# Side-chain replacements in a nanobody against a CoA-binding domain-containing protein

Target, a CoA-binding domain-containing protein: MRSAQQLLADANVIAVVGASREPYKPSHTVPLQMLRHGWRIIPVNPFVDEIFGVPTVPTLADLTEPVDLVTIFRPSRDAVEIVRQAAAIKAPAVWLQSGIASTEAKRIAEEAGMDYVQDRCMAVERAVAQLTKLP

Starting nanobody, numbered sequentially along the chain: DVQLVESGGGLVQAGGSLRLSCAASGFTISSVAVYWGRQAPGKGREWVSGIFYSGGSTYYADSVKGRFTISRDNAKNTLYLQMNNLKPEDTALYYCARPDENVFFKFYWGQGTQVTVSS

The two are predicted to dock like this:
Amino acid sequence: MRSAQQLLADANVIAVVGASREPYKPSHTVPLQMLRHGWRIIPVNPFVDEIFGVPTVPTLADLTEPVDLVTIFRPSRDAVEIVRQAAAIKAPAVWLQSGIASTEAKRIAEEAGMDYVQDRCMAVERAVAQLTKLP
Amino acid sequence: DVQLVESGGGLVQAGGSLRLSCAASGFTISSVAVYWGRQAPGKGREWVSGIFYSGGSTYYADSVKGRFTISRDNAKNTLYLQMNNLKPEDTALYYCARPDENVFFKFYWGQGTQVTVSS
């Protein structure tokens, strides 16, 4: 089980489930911060065609490349289904953002051999660890 | 109630054309993303094309680019898929769909219209 900061240090490609066009929401500002620090970000959102200039995909099943980490900006009640979909695409890790937690989602992730983080802000963990993917 | 009703399917020879229609009710077709999907016998569902907002940006699967055109008529609240140069591989049940705003990863689907392309 990798720590949150080890996951970020290892990851290059992050899928963001529930990414938002709304510029003041964490589901926009957090992925944008990661993008600005050199991570490749794939927004997963069936309602819009792009976010922060990056094309979306409608579901995790529609990803055309492997991802290193799936992060989730959906309410806790949605987490179980999203973690099942992350397991189905063989994602190595899932990360539930601040305020999002599920005992069942954790159990499913661990049974599928995925690293699991919940109730933590990815942008905060990046900043504390001073991680970047920029030269 | 959200409803989507597809029509325009049929039997067509390879190289032929069909235009599918999707009549929408219970929502305004220009205010939300709408998609065409298809399911071939023995295969999973795949997305074919999508159209977003009144700005009209579009998505096409690689297998249909240059052959299929998605459009909508806002006055008739209807989505279209113009299918040209049809191939036997295009044989499928074609559905229109829109995402549910309240239930994550849930879509409203029509009943579908069958397209069969003979060689």
């Amino acid at each position: 089980m990798r720590s949150a900061q080890q996951l970020l240090a290892d990851a290059n490609v992050i899928a963001v489930v529930g990414a938002s066009r709304e510029p003041y929401k964490p589901s926009h500002t957090v992925p944008l911060q990661m993008l600005r620090h050199g991570w490749r970000i794939i927004p997963v959102n069936p309602f819009v065609d792009e976010i922060f200039g990056v094309p979306t995909v409608p579901t995790l099943a529609d990803l055309t490349e492997p991802v290193d980490l799936v992060t989730i900006f959906r309410p806790s009640r949605d987490a179980v289904e999203i973690v099942r979909q992350a397991a189905a695409i063989k994602a190595p890790a899932v990360w539930l953002q601040s305020g999002i937690a599920s005992t069942e989602a954790k159990r499913i992730a661990e049974e599928a051999g995925m690293d699991y983080v919940q109730d933590r802000c990815m942008a905060v963990e990046r900043a504390v660890a001073q991680l970047t993917k920029l030269p | 109630d959200v409803q989507l009703v597809e029509s325009g399917g049929g039997l067509v020879q390879a190289g032929g054309s069909l235009r599918l229609s999707c009549a929408a009710s219970g929502f305004t077709i220009s205010s939300v993303a709408v998609y065409w999907g298809r399911q071939a016998p023995g295969k999973g569902r795949e997305w074919v094309s999508g159209i977003f907002y009144s700005g009209g940006s579009t998505y096409y699967a690689d297998s249909v680019k240059g052959r299929f055109t998605i459009s909508r008529d806002n006055a008739k609240n209807t989505l279209y898929l113009q299918m040209n140069n049809l191939k036997p591989e295009d044989t499928a049940l074609y559905y229109c769909a829109r995402p549910d705003e309240n239930v994550f990863f849930k879509f409203y689907w029509g009943q579908g219209t069958q397209v069969t392309v003979s060689s």

All structures and binding effects described here were predicted, and none was measured.

## Trial 1: V32→T

Replacing the binder's V32 with threonine in CDR1 greatly improved the modelled interface. Valine had made no steady contact, while the similarly sized but more polar threonine grazed target F47. Elsewhere, binder F104 lost contact with target D78. These small changes did not explain so large a gain. The variant became the parent sequence, the basis for further comparison.

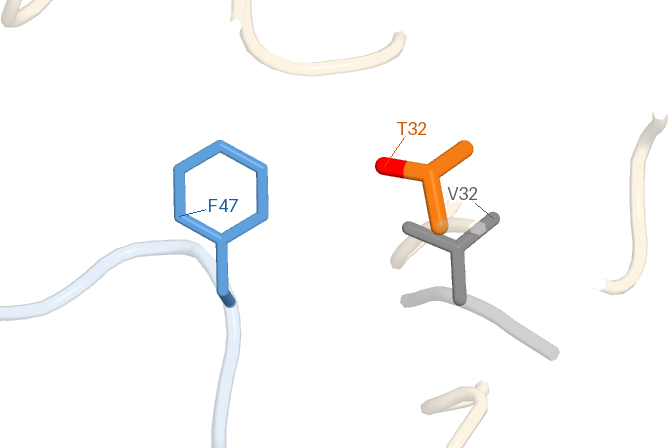
V32→T beside target F47, with the old side chain gray, the new one orange and the target blue. Only one of the repeated predictions is pictured each time, with dashes for its possible hydrogen bonds; only those that persist from model to model count as bonds in the text.

## Trial 2: F52→R and F104→L

With F52→R in CDR2 and F104→L in CDR3, the modelled interface deteriorated sharply. F52 had rested against target F47, V48 and D49, and F104 against target V17, R74 and I82. Without these two aromatic rings, the binder could not be placed reliably.

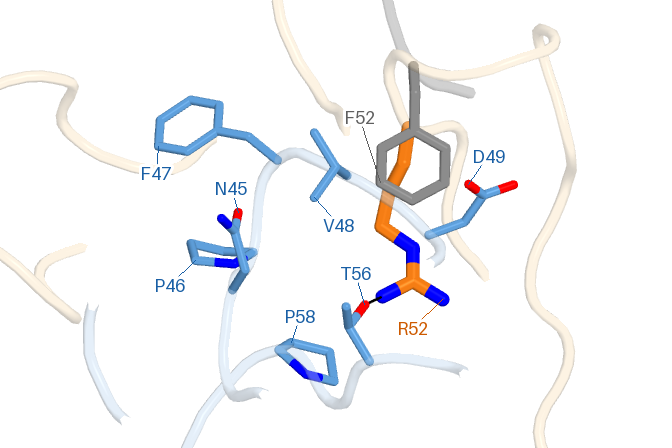
F52→R with target residues including F47, V48 and D49.

## Trial 3: Y35→F and F107→M

Pairing Y35→F in CDR1 with F107→M in CDR3 caused a large deterioration. Y35 had hydrogen-bonded to the backbone of target P46 and leaned on P58, while binder F107 had covered target P46 and T59. No dependable pose emerged, perhaps because the Y35 hydroxyl, the F107 ring or both were missed.

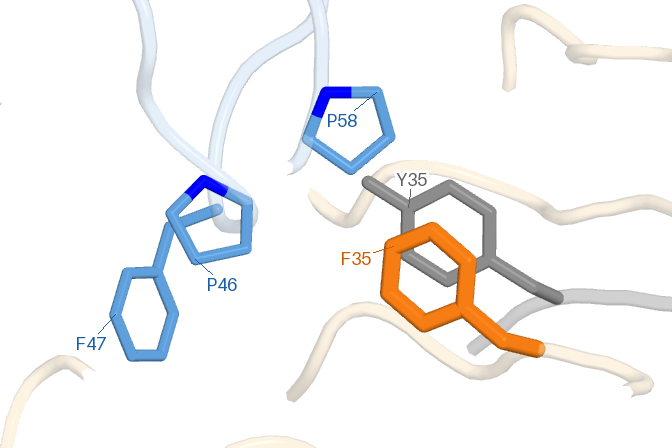
Y35→F near target P46, F47 and P58.

## Trial 4: F52→D and S54→T

The CDR2 replacements F52→D and S54→T made the modelled interface deteriorate severely. S54 had hydrogen-bonded to target R21, but the variant's position was too uncertain to assign contacts. Aspartate removed the ring lying along target F47 and V48, and may also have repelled target D49.

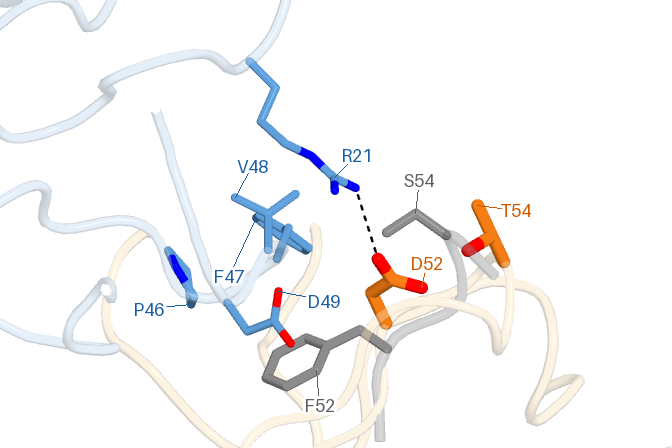
F52→D and S54→T with target R21 and P46 through D49.

## Trial 5: Y53→P and F104→W

The modelled interface improved when Y53→P in CDR2 accompanied F104→W in CDR3. Position 53 only brushed target F47, before and after. Tryptophan kept contact with target V17 and R74, gave up I82, and reached G18, N45, P46 and F47. Its broader ring plausibly helped, although neither replacement was tested alone. Both entered the parent sequence.

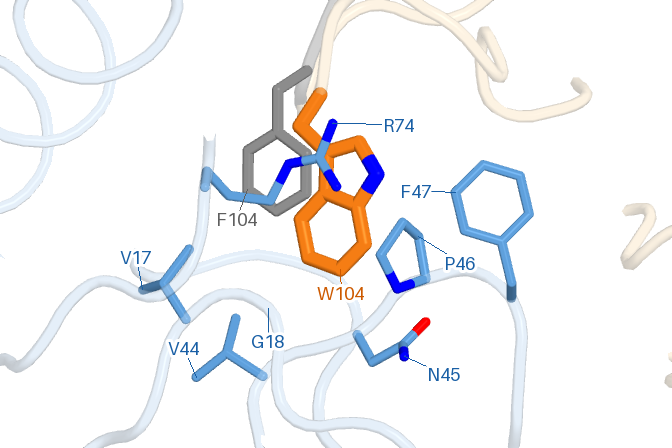
F104→W among target V17, G18, V44 through F47, and R74.

## Trial 6: D100→V

After D100→V in CDR3, the modelled interface deteriorated. Both side chains merely skimmed target F47, but binder S54 lost its hydrogen bond to target R21, and binder E101 came away from target F47. Aspartate may therefore have acted indirectly, by supporting the loop's conformation.

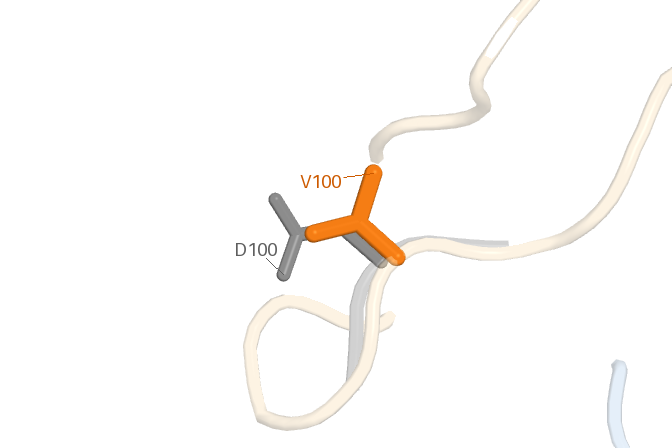
D100→V, with no target residue near enough to be drawn.

## Trial 7: N102→D and W104→E

Introducing N102→D and W104→E into CDR3 led to a deterioration. Position 102 lost its faint contact with target R74 and D78. E104 formed a salt bridge with target R74 and touched I82, but sat near the like charge of D78. The ion pair apparently did not make up for that repulsion and the lost ring contacts.

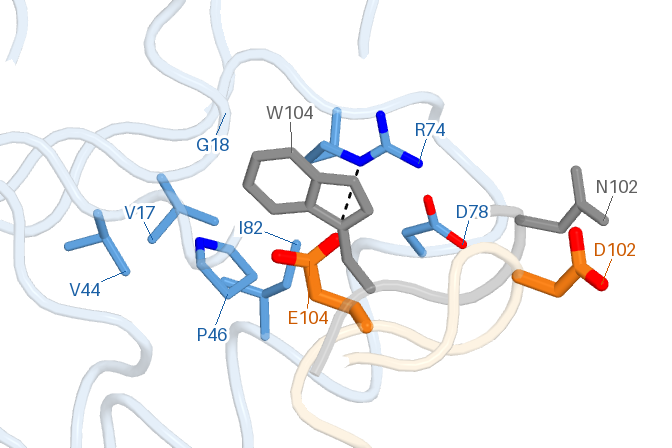
W104→E and N102→D with target residues including R74, D78 and I82.

## Trial 8: F52→I and E101→D

Under F52→I and the CDR3 replacement E101→D, the modelled interface deteriorated greatly. Both original residues had lain against target F47, and the variant found no convincing placement. A branched aliphatic group and a shorter acid may have fitted that loop poorly, but their effects could not be separated.

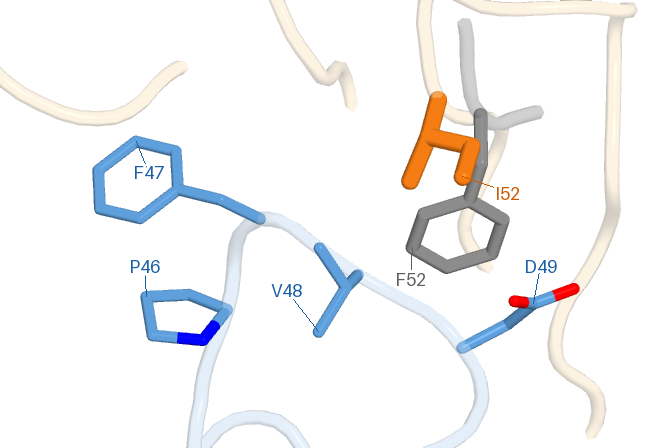
F52→I alongside target P46 through D49.

## Trial 9: F52→Y and F105→P

Combining F52→Y with F105→P in CDR3 produced a steep deterioration. F105 had occupied a largely nonpolar patch formed by target V17, V44, T59, L60, I82 and Q85. The new complex was too uncertain to interpret, leaving both the added hydroxyl at 52 and proline's backbone constraint at 105 as possible causes.

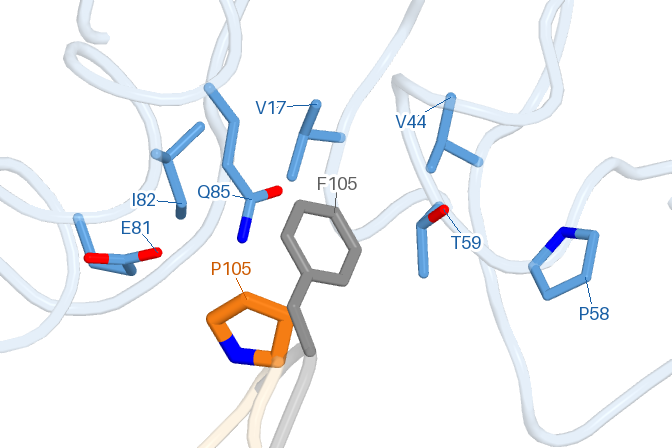
F105→P with target residues including V17, V44, T59 and I82.

## Trial 10: T32→Y and F105→T

The replacements T32→Y and F105→T made the modelled interface deteriorate. Y32 held no steady contact, and T105 touched only target E81 and I82, leaving most of the former patch. A new hydrogen bond from the backbone of binder N102 to target R74 evidently did not compensate.

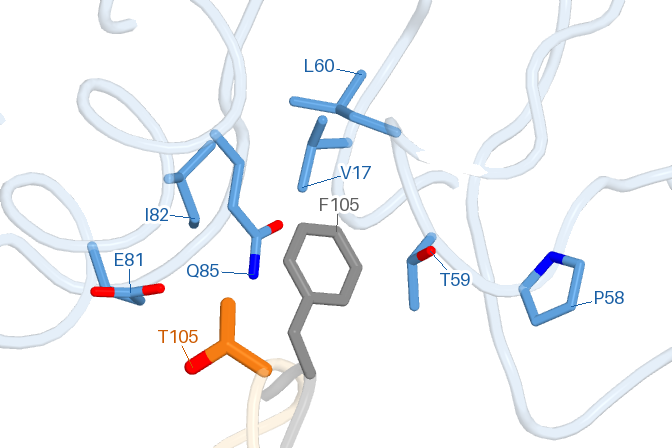
F105→T with target residues including T59, E81, I82 and Q85.

## Trial 11: F52→Y

Made alone, F52→Y caused a large deterioration of the modelled interface. Tyrosine still lay against target F47, V48 and D49, but the hydrogen bond between binder S54 and target R21 disappeared. The extra hydroxyl seemed poorly accommodated, though the contacts did not account for the size of the effect.

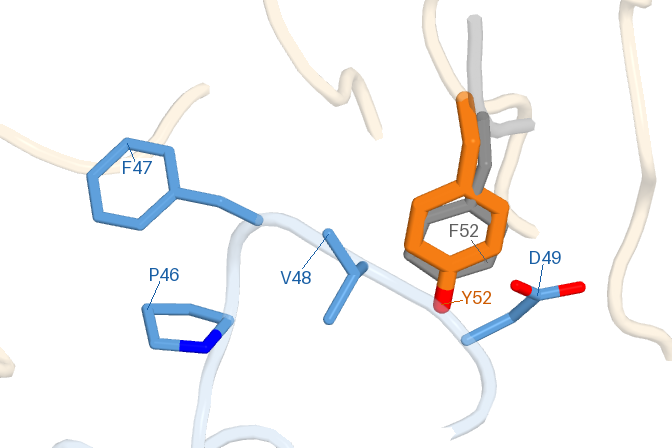
F52→Y beside target P46, F47, V48 and D49.

## Trial 12: F105→Q

The modelled interface deteriorated with F105→Q. Glutamine stayed against target T59 and hydrogen-bonded to Q85, but lost the nonpolar V17, V44, L60 and I82. The binder's neighbouring W104 gained target I82 while losing G18, N45 and F47, so part of the cost may have come from disturbing the tryptophan.

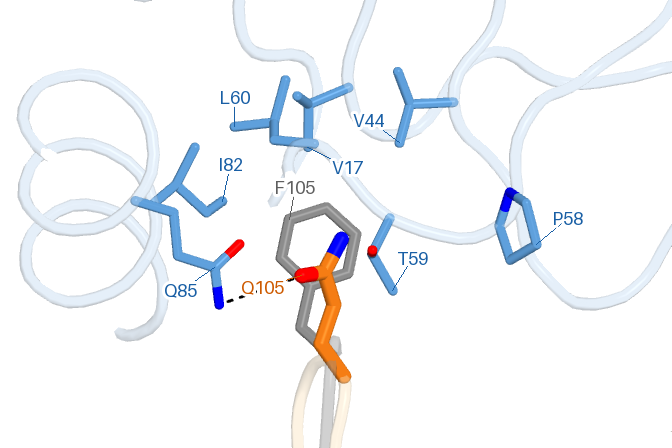
F105→Q with target residues including V17, T59 and Q85.

## Trial 13: P99→L and W104→Q

Together, P99→L and W104→Q in CDR3 brought a severe deterioration. Both original residues had pressed against target P46 and F47, and without them no trustworthy pose was obtained. Losing proline's rigidity and tryptophan's flat surface could each have contributed.

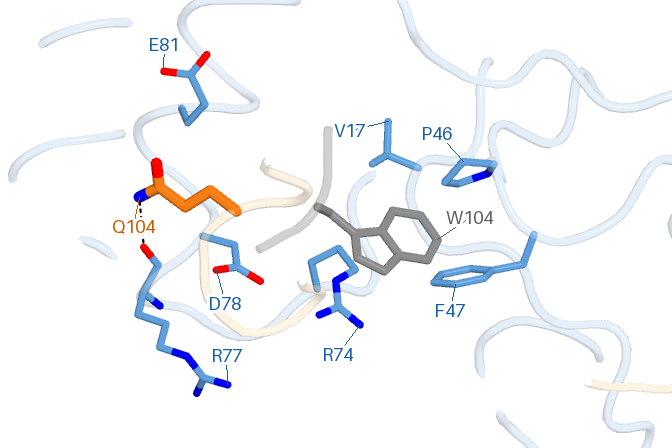
W104→Q with target residues including V17, P46, F47 and R74.

## Trial 14: E101→F and F105→G

When E101→F was paired with F105→G in CDR3, the modelled interface improved. F101 met target F47 as glutamate had, now ring against ring, while G105 only grazed target T59 and Q85. Binder W104 gained target I82 and binder K106 formed a salt bridge with target E81, although binder S54 lost its bond to target R21.

Glycine may have let the loop settle so that its neighbours offset the missing ring, or the aromatic contact at 101 may have outweighed that loss. Both replacements passed into the parent sequence.

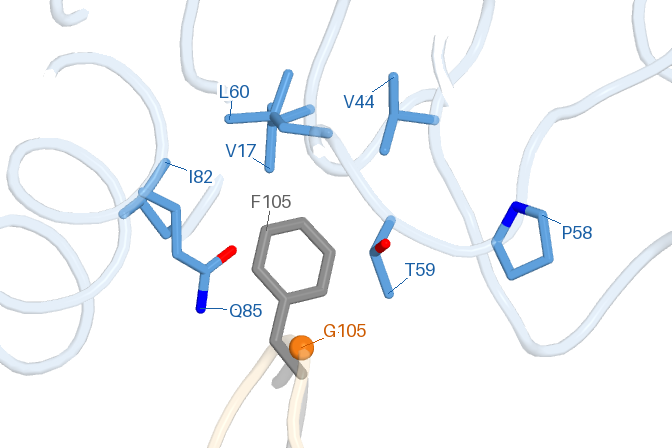
F105→G with target residues including T59, I82 and Q85.

## Trial 15: Y35→K and S57→R

With Y35→K and the CDR2 replacement S57→R, the modelled interface deteriorated greatly. K35 exchanged tyrosine's contacts with target P46 and P58 for a salt bridge with D62. Where serine had hydrogen-bonded to target D49, R57 formed a salt bridge, also bonding to the backbones of target D49 and T56 and touching P55.

The pose shifted as well. Binder A33 moved from target F47 to P46, binder T32 settled on F47 as binder F52 left it, and framework W47 lost its hydrogen bond to target D62. The new ion pairs seemingly came at the expense of a better overall fit.

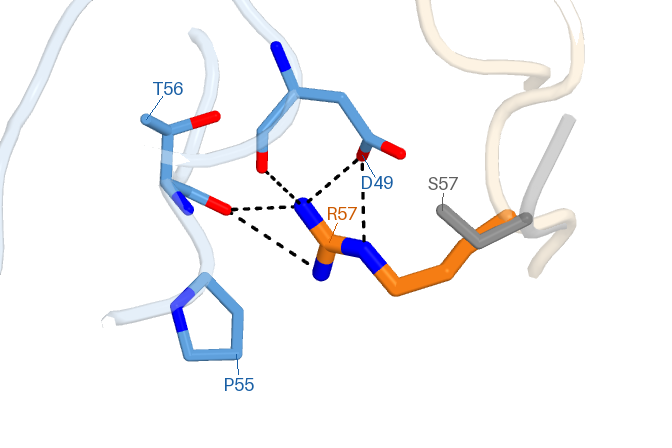
S57→R with target D49, P55 and T56, the old binder laid onto the new pose.

## Trial 16: F52→W

The single replacement F52→W led to a deterioration. Tryptophan hydrogen-bonded to the backbones of target F47 and V48 and remained against V48 and D49, but no longer packed against F47. The site appeared to suit phenylalanine's particular size and wholly nonpolar ring.

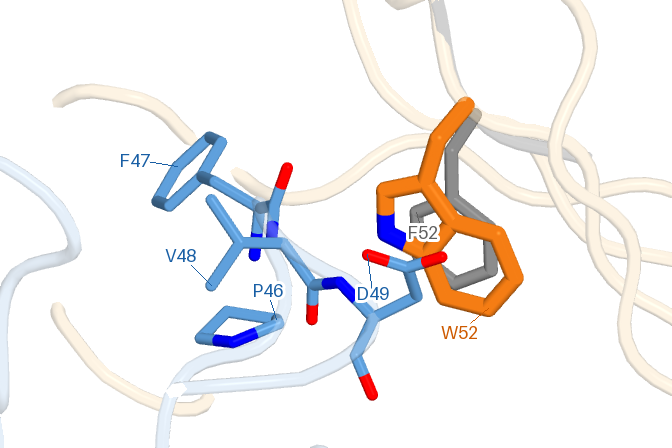
F52→W next to target P46 through D49.

## Trial 17: Y35→A

Y35→A made the modelled interface deteriorate sharply. The binder had no well-defined placement, probably because a methyl group could neither bond to the backbone of target P46 nor reach P58.

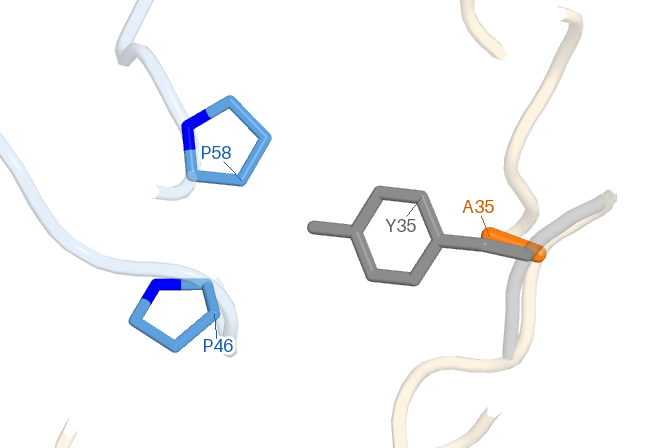
Y35→A with target P46 and P58, the variant laid onto the earlier design's pose.

## Trial 18: D100→W and F101→V

Following D100→W and F101→V, the modelled interface deteriorated. Position 100 still hardly reached target F47, and V101 still rested against it, so the contacts offered no clear explanation. Valine's smaller surface or the loss of aspartate might have mattered.

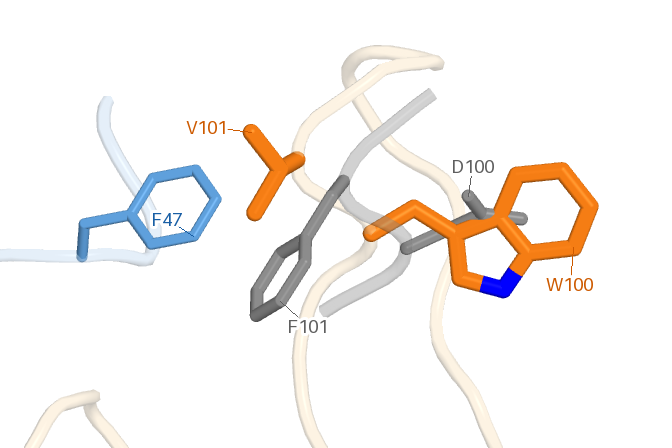
F101→V and D100→W near target F47.

## What the target wants from a binder

The best design carried V32→T, Y53→P, E101→F, F104→W and F105→G. Its modelled interface was confidently predicted and greatly improved over the start.

Final sequence: DVQLVESGGGLVQAGGSLRLSCAASGFTISSTAVYWGRQAPGKGREWVSGIFPSGGSTYYADSVKGRFTISRDNAKNTLYLQMNNLKPEDTALYYCARPDFNVWGKFYWGQGTQVTVSS

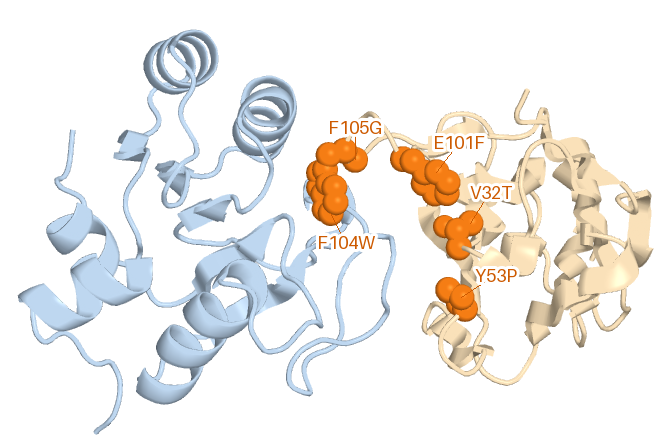
The final complex, with the target pale blue, the binder pale orange and side chains differing from the start as orange spheres.

The predictions favored surrounding the target's P46–D49 loop with nonpolar and aromatic side chains. Binder A33, F52, P99, F101 and W104 converged on target F47, while binder F107 covered target P46 and T59. Single replacements gave the clearest support to phenylalanine at 52 and tyrosine at 35, whose hydroxyl could bond to the target backbone. Paired replacements favored a broad aromatic ring at 104, and glycine at 105 when accompanied by F101. Threonine at 32 and aspartate at 100 were preferred despite scant contact. Polar links from binder W47, S57 and K106 to target D62, D49 and E81, respectively, completed the interface.

The predictions disfavored replacing Y35, exchanging F52 even for another aromatic residue, and placing polar side chains at 104 or 105. Variants that gained hydrogen bonds or salt bridges while giving up packing around target P46 and F47 consistently fared worse.